A binder at this site has to cover hydrophobic side chains while accommodating the charged and polar groups right beside them. The surface is mostly helical, with leucine and phenylalanine lying among aspartates, arginines and exposed backbone. It belongs to a bacterial protein with a carboxymuconolactone decarboxylase-like domain, and the binder is a nanobody (VHH). All structures and binding outcomes here are computed predictions, not assay measurements.

Target sequence: MARLCAVNLQRETPMSDLPQPDASLFGDIAPKFAQLTDEVLFADLWQRPALSPRERSLVTVAALVALYRPQQLPFHLSRALDNGLRHDELAEAIAHLAFYAGWPCAASALPLLRAATASAA

Starting nanobody: EVQLVESGGGLVQAGGSLRLSCAASGSGYRFWNPRWYRQAPGKQRELVASISSRGTGKYVDSVKGRFTISRDNAENTLYLQMNSLKPEDTAVYYCWDLPGPFGGGDYWGQGTQVTVSS

Folding the sequences together gives this model.
């Protein structure tokens, strides 16, 4: 891991006043990437009214299923449920995508949907 | 590394109110998909409340109109305001988050006991 040169930062900005890097966005190793993710993707794009939260979640889940992105899919399935998509609607969308994106990526998404609907305990 | 810590539980009479808080201990953590769950004695853990990506609360029917989920992004704290409490609300309450859009597992709090006496 590359070491930040903190000597000048400590003299000009107290360490206790610096924003903590958001490790869930890789802010500890990629601060610009984390900043763009937070400020542009989630704080701006996801908040735009042209699509509802429900519609944005459906589009996002569909893309992740079709592109076979299983590492990002649990987050967005959970968010889709919180944004008003039902389990049966997400299952229907996955079945629909099997005919356009292929059966294996759709089939791989179904265990993740099951996990998202189960209590995490 | 990251620990979710609930507070604000306790003993309260029916009709009373409590406010639960959940904070993260750990550098760089923020809530992404937070929820409140509860587990009553002898029962399965159940979802109580969640927040949409636009900040709208969603609730199990038994608590609608009585409970309010909210969060303070500046303080990185999740809340559950519980009003008009009933004995059936007695449970251990857990906060939960599925953090980070880029992968990783979920986080559970340790739980805080809420007891509503008749």
């Amino acid at each position: 891991m590359a070491r930040l040169c903190a000597v000048n930062l400590q003299r000009e900005t107290p360490m206790s006043d610096l924003p903590q890097p958001d490790a869930s966005l890789f802010g500890d190793i990629a601060p610009k990437f984390a900043q763009l993710t937070d400020e542009v993707l989630f704080a701006d794009l996801w908040q735009r009214p042209a699509l509802s939260p429900r519609e944005r979640s459906l589009v996002t889940v569909a893309a992740l299923v079709a592109l076979y992105r299983p590492q990002q899919l649990p987050f967005h399935l959970s968010r889709a449920l919180d944004n008003g998509l039902r389990h049966d609607e997400l299952a229907e969308a996955i079945a629909h995508l099997a005919f356009y994106a292929g059966w294996p990526c759709a089939a791989s998404a179904l265990p993740l949907l099951r996990a998202a609907t189960a209590s995490a305990a | 590394e990251v620990q979710l810590v609930e507070s604000g539980g306790g003993l309260v009479q029916a009709g009373g109110s409590l406010r639960l808080s959940c904070a993260a201990s750990g550098s760089g953590y923020r809530f992404w998909n937070p929820r409140w769950y509860r587990q009553a004695p002898g029962k399965q853990r159940e979802l109580v409340a969640s927040i949409s990506s636009r900040g709208t609360g969603k609730y199990v029917d038994s608590v609608k109109g009585r409970f309010t989920i909210s969060r303070d992004n500046a303080e990185n704290t999740l809340y559950l305001q519980m009003n008009s409490l009933k004995p059936e609300d007695t449970a251990v309450y857990y906060c939960w988050d599925l953090p980070g859009p880029f992968g990783g597992g979920d986080y559970w709090g340790q739980g805080t006991q809420v007891t509503v006496s008749s």

Numbering is sequential along each chain and follows no antibody scheme. Each round edits the parent, meaning the best design so far, and is judged against it.

Round 1 makes Leu98Arg in CDR3, where the leucine rests against target Pro74 and Phe75. In this mutant, predicted target binding is enhanced. Arginine keeps that packing and adds a hydrogen bond to target Ser78, probably benefiting from a greasy stem that ends in a polar tip. Nearby, binder Asn33 loses its hydrogen bond to the target Phe75 backbone, while binder Tyr37 gains one to the target Ser119 backbone. Leu98Arg is carried forward.

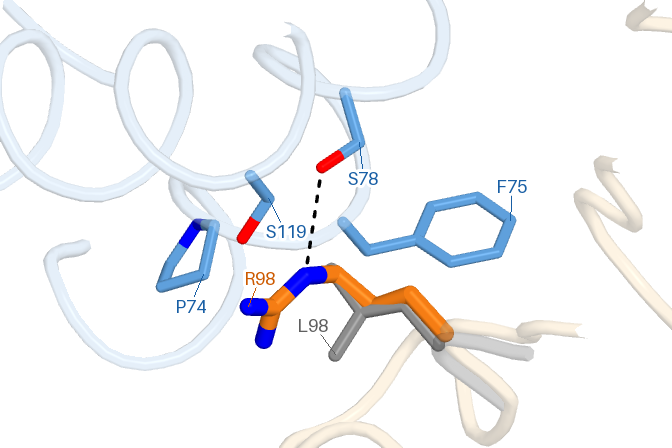
Leu98Arg beside target Pro74, Phe75 and Ser78, with the old side chain gray, the new one orange and target residues blue. In every panel, a dashed line is a polar contact in that particular model; a bond that most other predictions lack is treated as absent in the text.

Round 2 makes Arg35Met in CDR1. The arginine forms a salt bridge with target Asp82 and a hydrogen bond to the target Ser78 backbone. The variant is predicted to be a much weaker binder than the parent and cannot be placed reliably on the target. Methionine has no charge or hydrogen-bond donor, which likely leaves both partners unsatisfied.

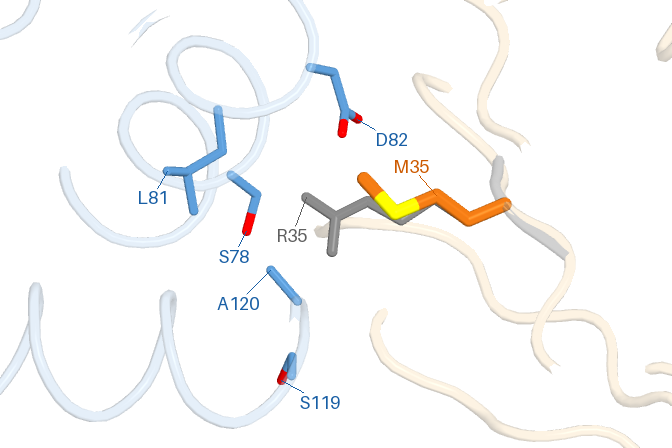
Arg35Met laid onto the parent's pose, near target Ser78 and Asp82.

Round 3 makes Ser53Asn in CDR2. The serine lies against target Trp46 and Arg79 and hydrogen-bonds to target Asn83, while its backbone bonds to target Gln47 and Asn83. Our calculations indicate that the edit strongly disfavors complex formation, leaving no dependable binding mode. Asparagine is also polar, but may be too large for this closely fitted spot.

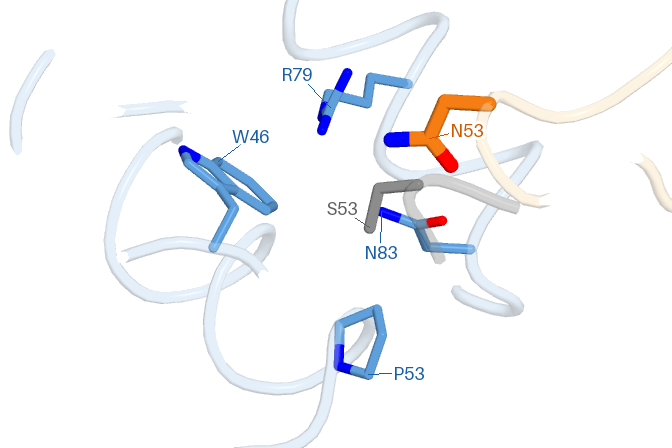
Ser53Asn with target Trp46, Arg79 and Asn83.

Round 4 makes Gly100Val in CDR3, where glycine only grazes target Ser24 and Phe75. The edit renders the binder far less potent in the prediction, and its placement becomes uncertain. Such faint contacts do not explain the loss, though the loop may need a backbone conformation that a branched residue resists.

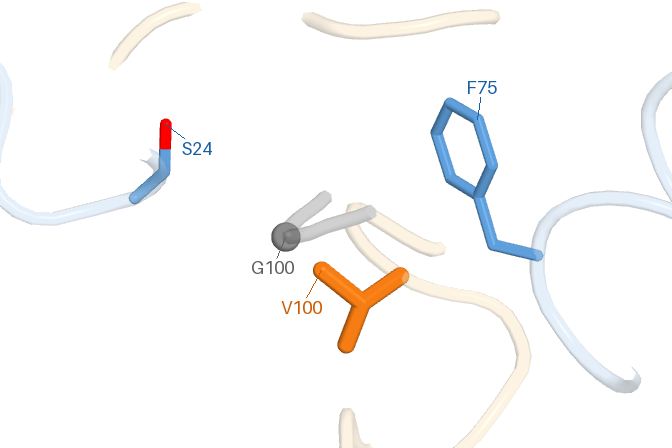
Gly100Val laid onto the parent's pose, near target Ser24 and Phe75.

Round 5 makes Arg30Tyr in CDR1, replacing a residue that forms salt bridges with target Asp22 and Asp38. Predicted binding of the mutant is sharply diminished, and no convincing complex emerges. A neutral ring presumably cannot stand in for a positive charge beside these carboxylates.

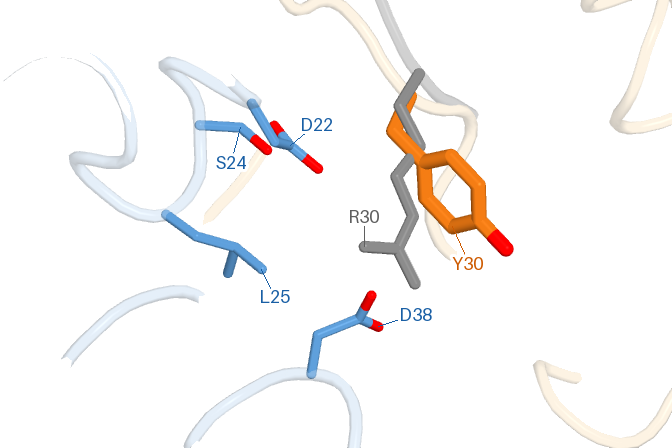
Arg30Tyr laid onto the parent's pose, near target Asp22 and Asp38.

Round 6 makes Arg54Lys/Phe102His. In CDR2, Arg54 hydrogen-bonds to the backbone of target Trp46, Arg48 and Leu51 and leans on target Gln47 and Pro53. In CDR3, Phe102 sits against target Leu25, Phe26, Phe33 and Thr37. The variant is a much weaker predicted binder, with no trustworthy orientation. Lysine lacks arginine's broad spread of donors and histidine is more polar than phenylalanine, but this round cannot separate the two effects.

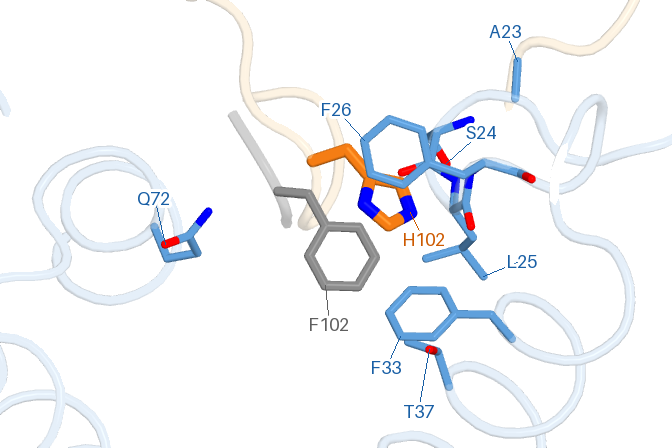
Phe102His from the paired edit, laid onto the parent's pose near target Leu25, Phe26, Phe33 and Thr37.

Round 7 makes Phe102Trp, at the ring that contacts target Leu25, Phe26, Phe33 and Thr37. The calculations indicate that it strongly disfavors the complex. Tryptophan keeps those partners, reaches target Leu41, and hydrogen-bonds to target Thr37 and, through its backbone, Gln72. However, binder Ser53 loses its hold on target Gln47 and Arg79. The larger ring may fit only by unseating CDR2, so added local contacts need not help the whole interface.

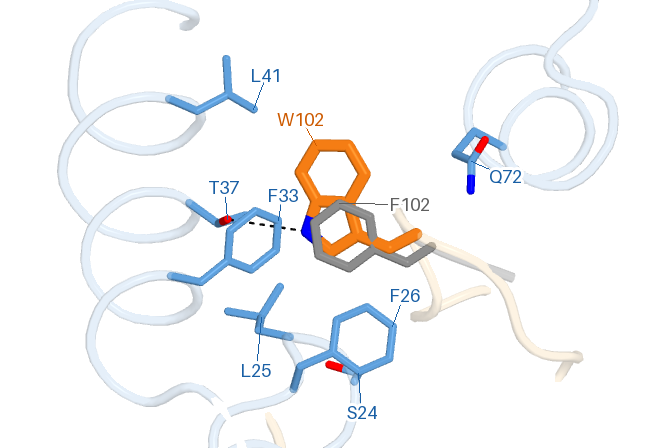
Phe102Trp among target Leu25, Phe26, Phe33, Thr37, Leu41 and Gln72.

Round 8 makes Ser52His in CDR2, where serine lightly brushes target Asp82 and Asn83. The edit renders the binder less potent by prediction. Histidine settles against target Pro53 and Asn83, but binder Ser53 again loses target Gln47 and Arg79, and binder Asn33 loses its hydrogen bond to target Arg79. The added bulk appears to displace its neighbors.

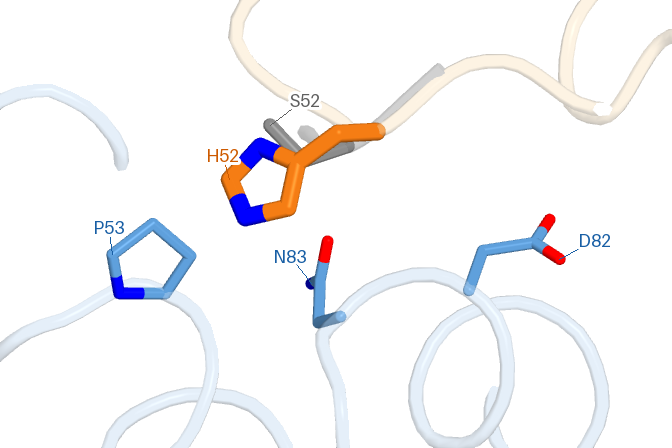
Ser52His beside target Pro53, Asp82 and Asn83.

Round 9 makes Arg98Lys. The arginine covers target Pro74 and Phe75 and hydrogen-bonds to target Ser78. Computed binding of the mutant is greatly diminished, and the model is unsure where it sits. Positive charge alone seems insufficient here, and the shape of arginine's flat guanidinium group may matter.

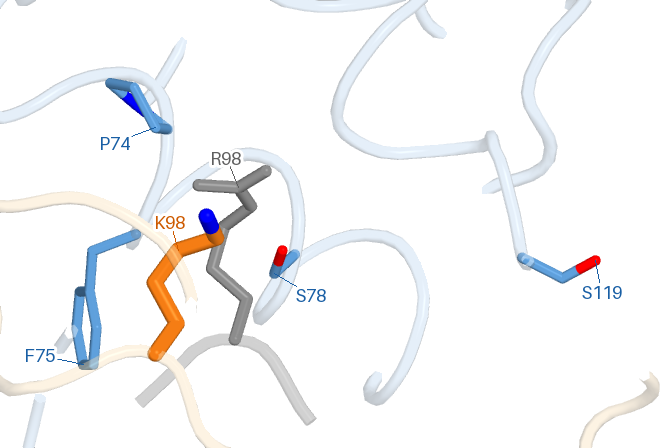
Arg98Lys with target Pro74, Phe75 and Ser78.

Round 10 makes Phe102Ser, again at the contact with target Leu25, Phe26, Phe33 and Thr37. The variant is predicted to be a far weaker binder and finds no reliable seat. A small hydroxyl side chain probably leaves this hydrophobic patch uncovered.

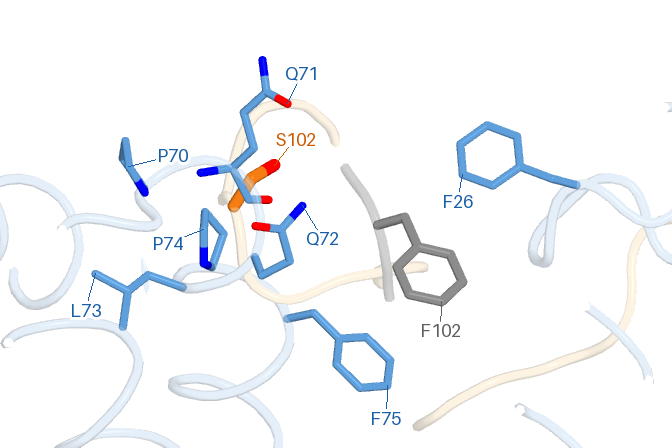
Phe102Ser laid onto the parent's pose, with target Phe26 and Pro70 through Phe75.

Round 11 makes Arg54Met. The arginine bonds to the backbone of target Trp46, Arg48 and Leu51, despite lying near the like-charged target Arg56. Our calculations show the edit strongly disfavoring complex formation. Methionine still rests on target Gln47 and Pro53, but the hydrogen bonds vanish and binder Ser53 loses target Gln47 and Arg79. Those backbone bonds seem to be worth more than any relief from charge repulsion.

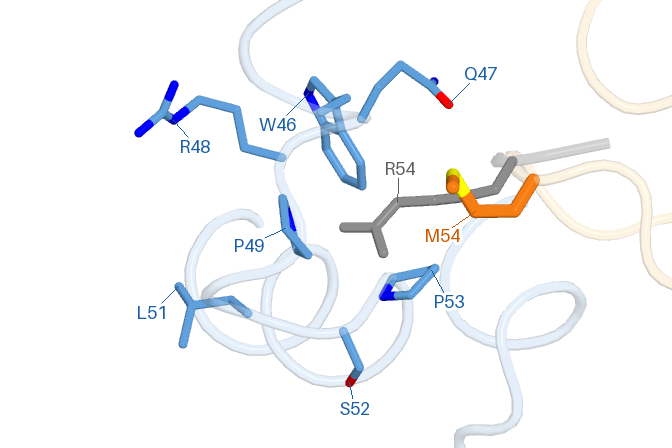
Arg54Met beside target Trp46, Gln47, Arg48, Leu51 and Pro53.

Round 12 makes Phe102His alone, changing the ring that meets target Leu25, Phe26, Phe33 and Thr37. The edit leaves the binder much less potent in the model, without a well-defined complex. Together with tryptophan and serine, this suggests that the patch needs a nonpolar group of about phenylalanine's size. Since histidine alone is so damaging, round 6 gives no verdict on Arg54Lys.

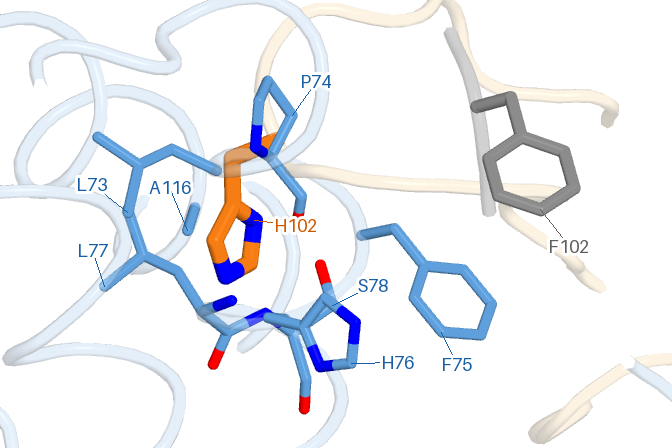
Phe102His laid onto the parent's pose, near target Leu73 through Ser78.

Round 13 makes Asn33Val in CDR1. The asparagine touches target Phe75 and Arg79 and hydrogen-bonds to the latter. Predicted binding of the mutant is enhanced. Valine packs against target Phe75 and Ser78, and binder Arg35 now also packs against target Asp82. A compact nonpolar group probably suits the neighboring aromatic ring well enough to outweigh the lost hydrogen bond. Asn33Val joins Leu98Arg in the parent.

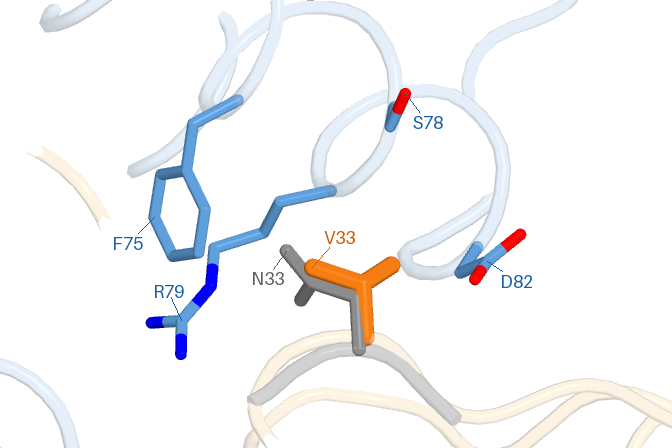
Asn33Val with target Phe75, Ser78, Arg79 and Asp82.

Round 14 makes Arg98Ala, at the side chain that spans target Pro74, Phe75 and Ser78. The variant is a weaker predicted binder than the new parent. Alanine scarcely reaches target Ser78, although binder Pro99 picks up target Pro74 and binder Val33 picks up target Arg79 and Asp82. These contacts apparently compensate only in part. Why lysine cost its parent more than alanine does here is not evident from the contacts.

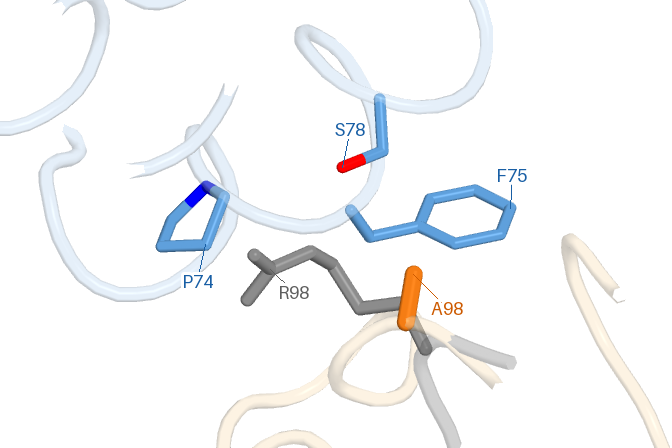
Arg98Ala near target Pro74, Phe75 and Ser78.

Round 15 makes Gly104Arg, at a CDR3 position with no lasting target contact. The calculations indicate that it strongly disfavors the complex, whose arrangement becomes uncertain. No lost contact accounts for this; arginine's bulk or positive charge may disturb the loop.

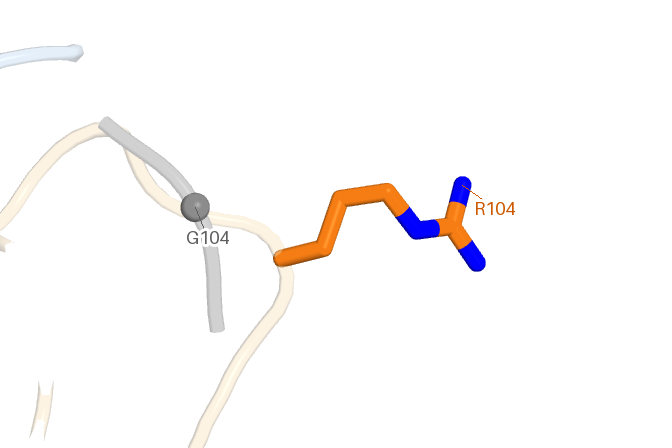
Gly104Arg laid onto the parent's pose, with no target residue close enough to draw.

Round 16 makes Trp32Gln in CDR1. The indole lies against target Leu25, Phe42 and Phe75 and hydrogen-bonds to target Ser24. The edit is predicted to render the binder far less potent. Glutamine retains only target Phe75, the nanobody shifts, and binder Phe102 loses target Thr37. The broad ring likely anchors the binder in a way that a flexible amide cannot.

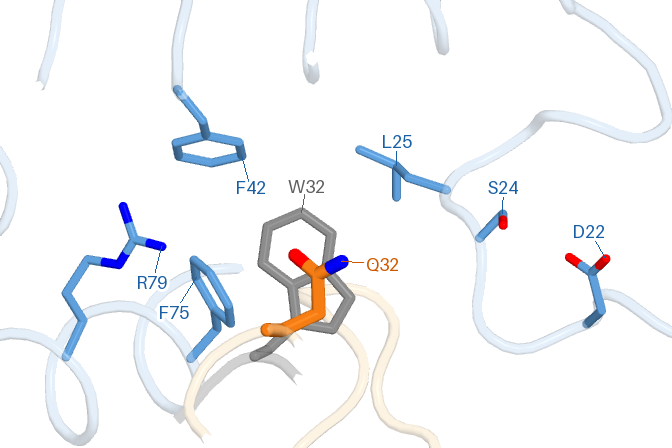
Trp32Gln with target Ser24, Leu25, Phe42 and Phe75.

Round 17 makes Pro101Phe/Gly103Tyr in CDR3. The proline nestles against target Leu25, Phe42 and Phe75, while the glycine just skims target Gln71. Modelled binding of the mutant is severely diminished, and no credible complex results. The new rings could crowd the site or reshape the loop, but neither edit can be singled out.

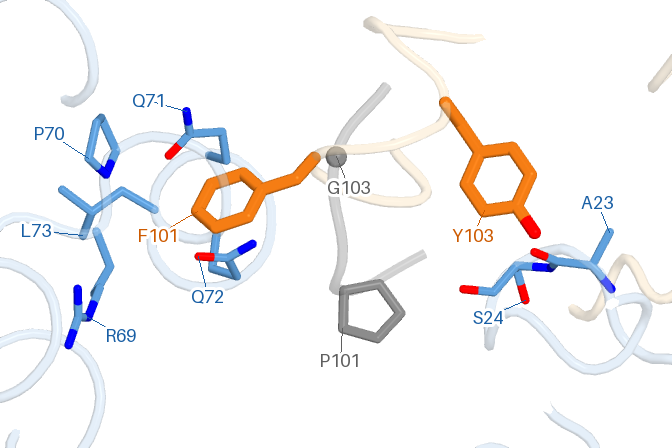
Pro101Phe/Gly103Tyr laid onto the parent's pose, near target Ser24, Gln71 and Gln72.

Round 18 makes Arg30Ala/Ile51Tyr. Arg30 pairs with target Asp22 and Asp38, and Ile51 in CDR2 makes only glancing contact with target Asp82. The variant is predicted to be a much weaker binder, and its position is unresolved. Losing the salt bridges is a plausible cause, as in round 5, but the new tyrosine may also contribute.

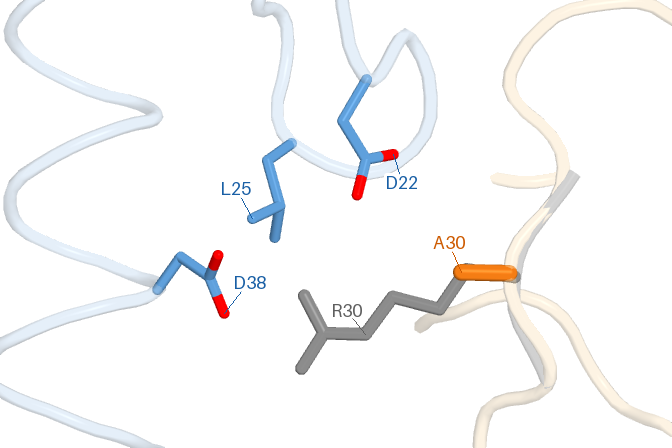
Arg30Ala from the paired edit, laid onto the parent's pose near target Asp22 and Asp38.

Round 19 makes Gly104Asp/Asp106Glu in CDR3, where neither old residue touches the target consistently. Our calculations indicate that the pair favors complex formation. Glu106 hydrogen-bonds to target Ser119, while Asp104 remains without a steady partner. Binder Arg98 gains a hydrogen bond to the target Pro74 backbone, and binder Val33 trades target Ser78 for Arg79. Glutamate's longer reach may help, but neither edit is tested alone. Position 104 evidently does not require glycine in this context, and both edits are kept.

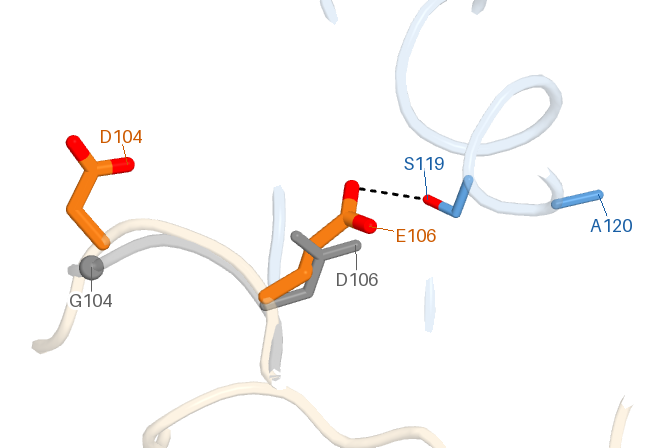
Gly104Asp/Asp106Glu, with target Ser119 and Ala120.

The best design overall is therefore Asn33Val/Leu98Arg/Gly104Asp/Asp106Glu. It is predicted to bind far better than the starting nanobody, and its interface is modelled with confidence.

Final nanobody: EVQLVESGGGLVQAGGSLRLSCAASGSGYRFWVPRWYRQAPGKQRELVASISSRGTGKYVDSVKGRFTISRDNAENTLYLQMNSLKPEDTAVYYCWDRPGPFGDGEYWGQGTQVTVSS

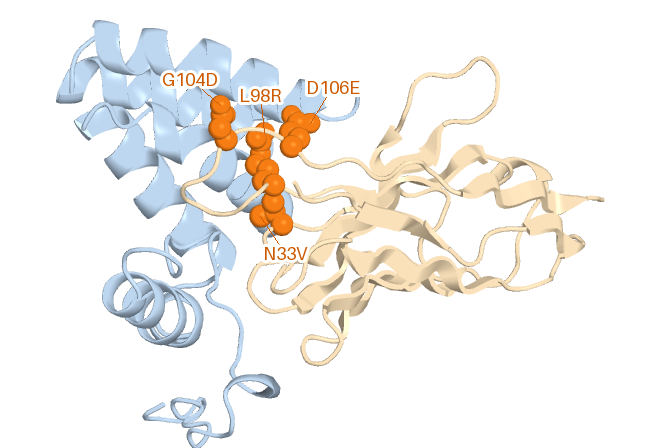
The whole final complex, with the target pale blue, the binder pale orange and side chains that differ from the start shown as orange spheres.

The predictions favor a closely fitted hydrophobic center. Binder Trp32 and Pro101 cover target Leu25, Phe42 and Phe75, with the compact Val33 alongside, and Phe102 fills the patch formed by target Leu25, Phe26, Phe33 and Thr37. Around this center they favor arginines with specific partners: binder Arg30 with target Asp38, Arg35 with target Asp82, Arg54 with the backbone of target Trp46, Arg48 and Leu51, and Arg98 with target Pro74, Phe75 and Ser78. Small residues are preferred at binder positions 52, 53 and 100, and the acidic pair at 104 and 106 is favored as a unit.

The predictions argue against neutralizing those arginines, substituting lysine at 98 or placing arginine at 104. They also disfavor polar replacements for Trp32 or Phe102, a larger ring at 102, and added bulk at the tight CDR2 serines, even where it makes new contacts.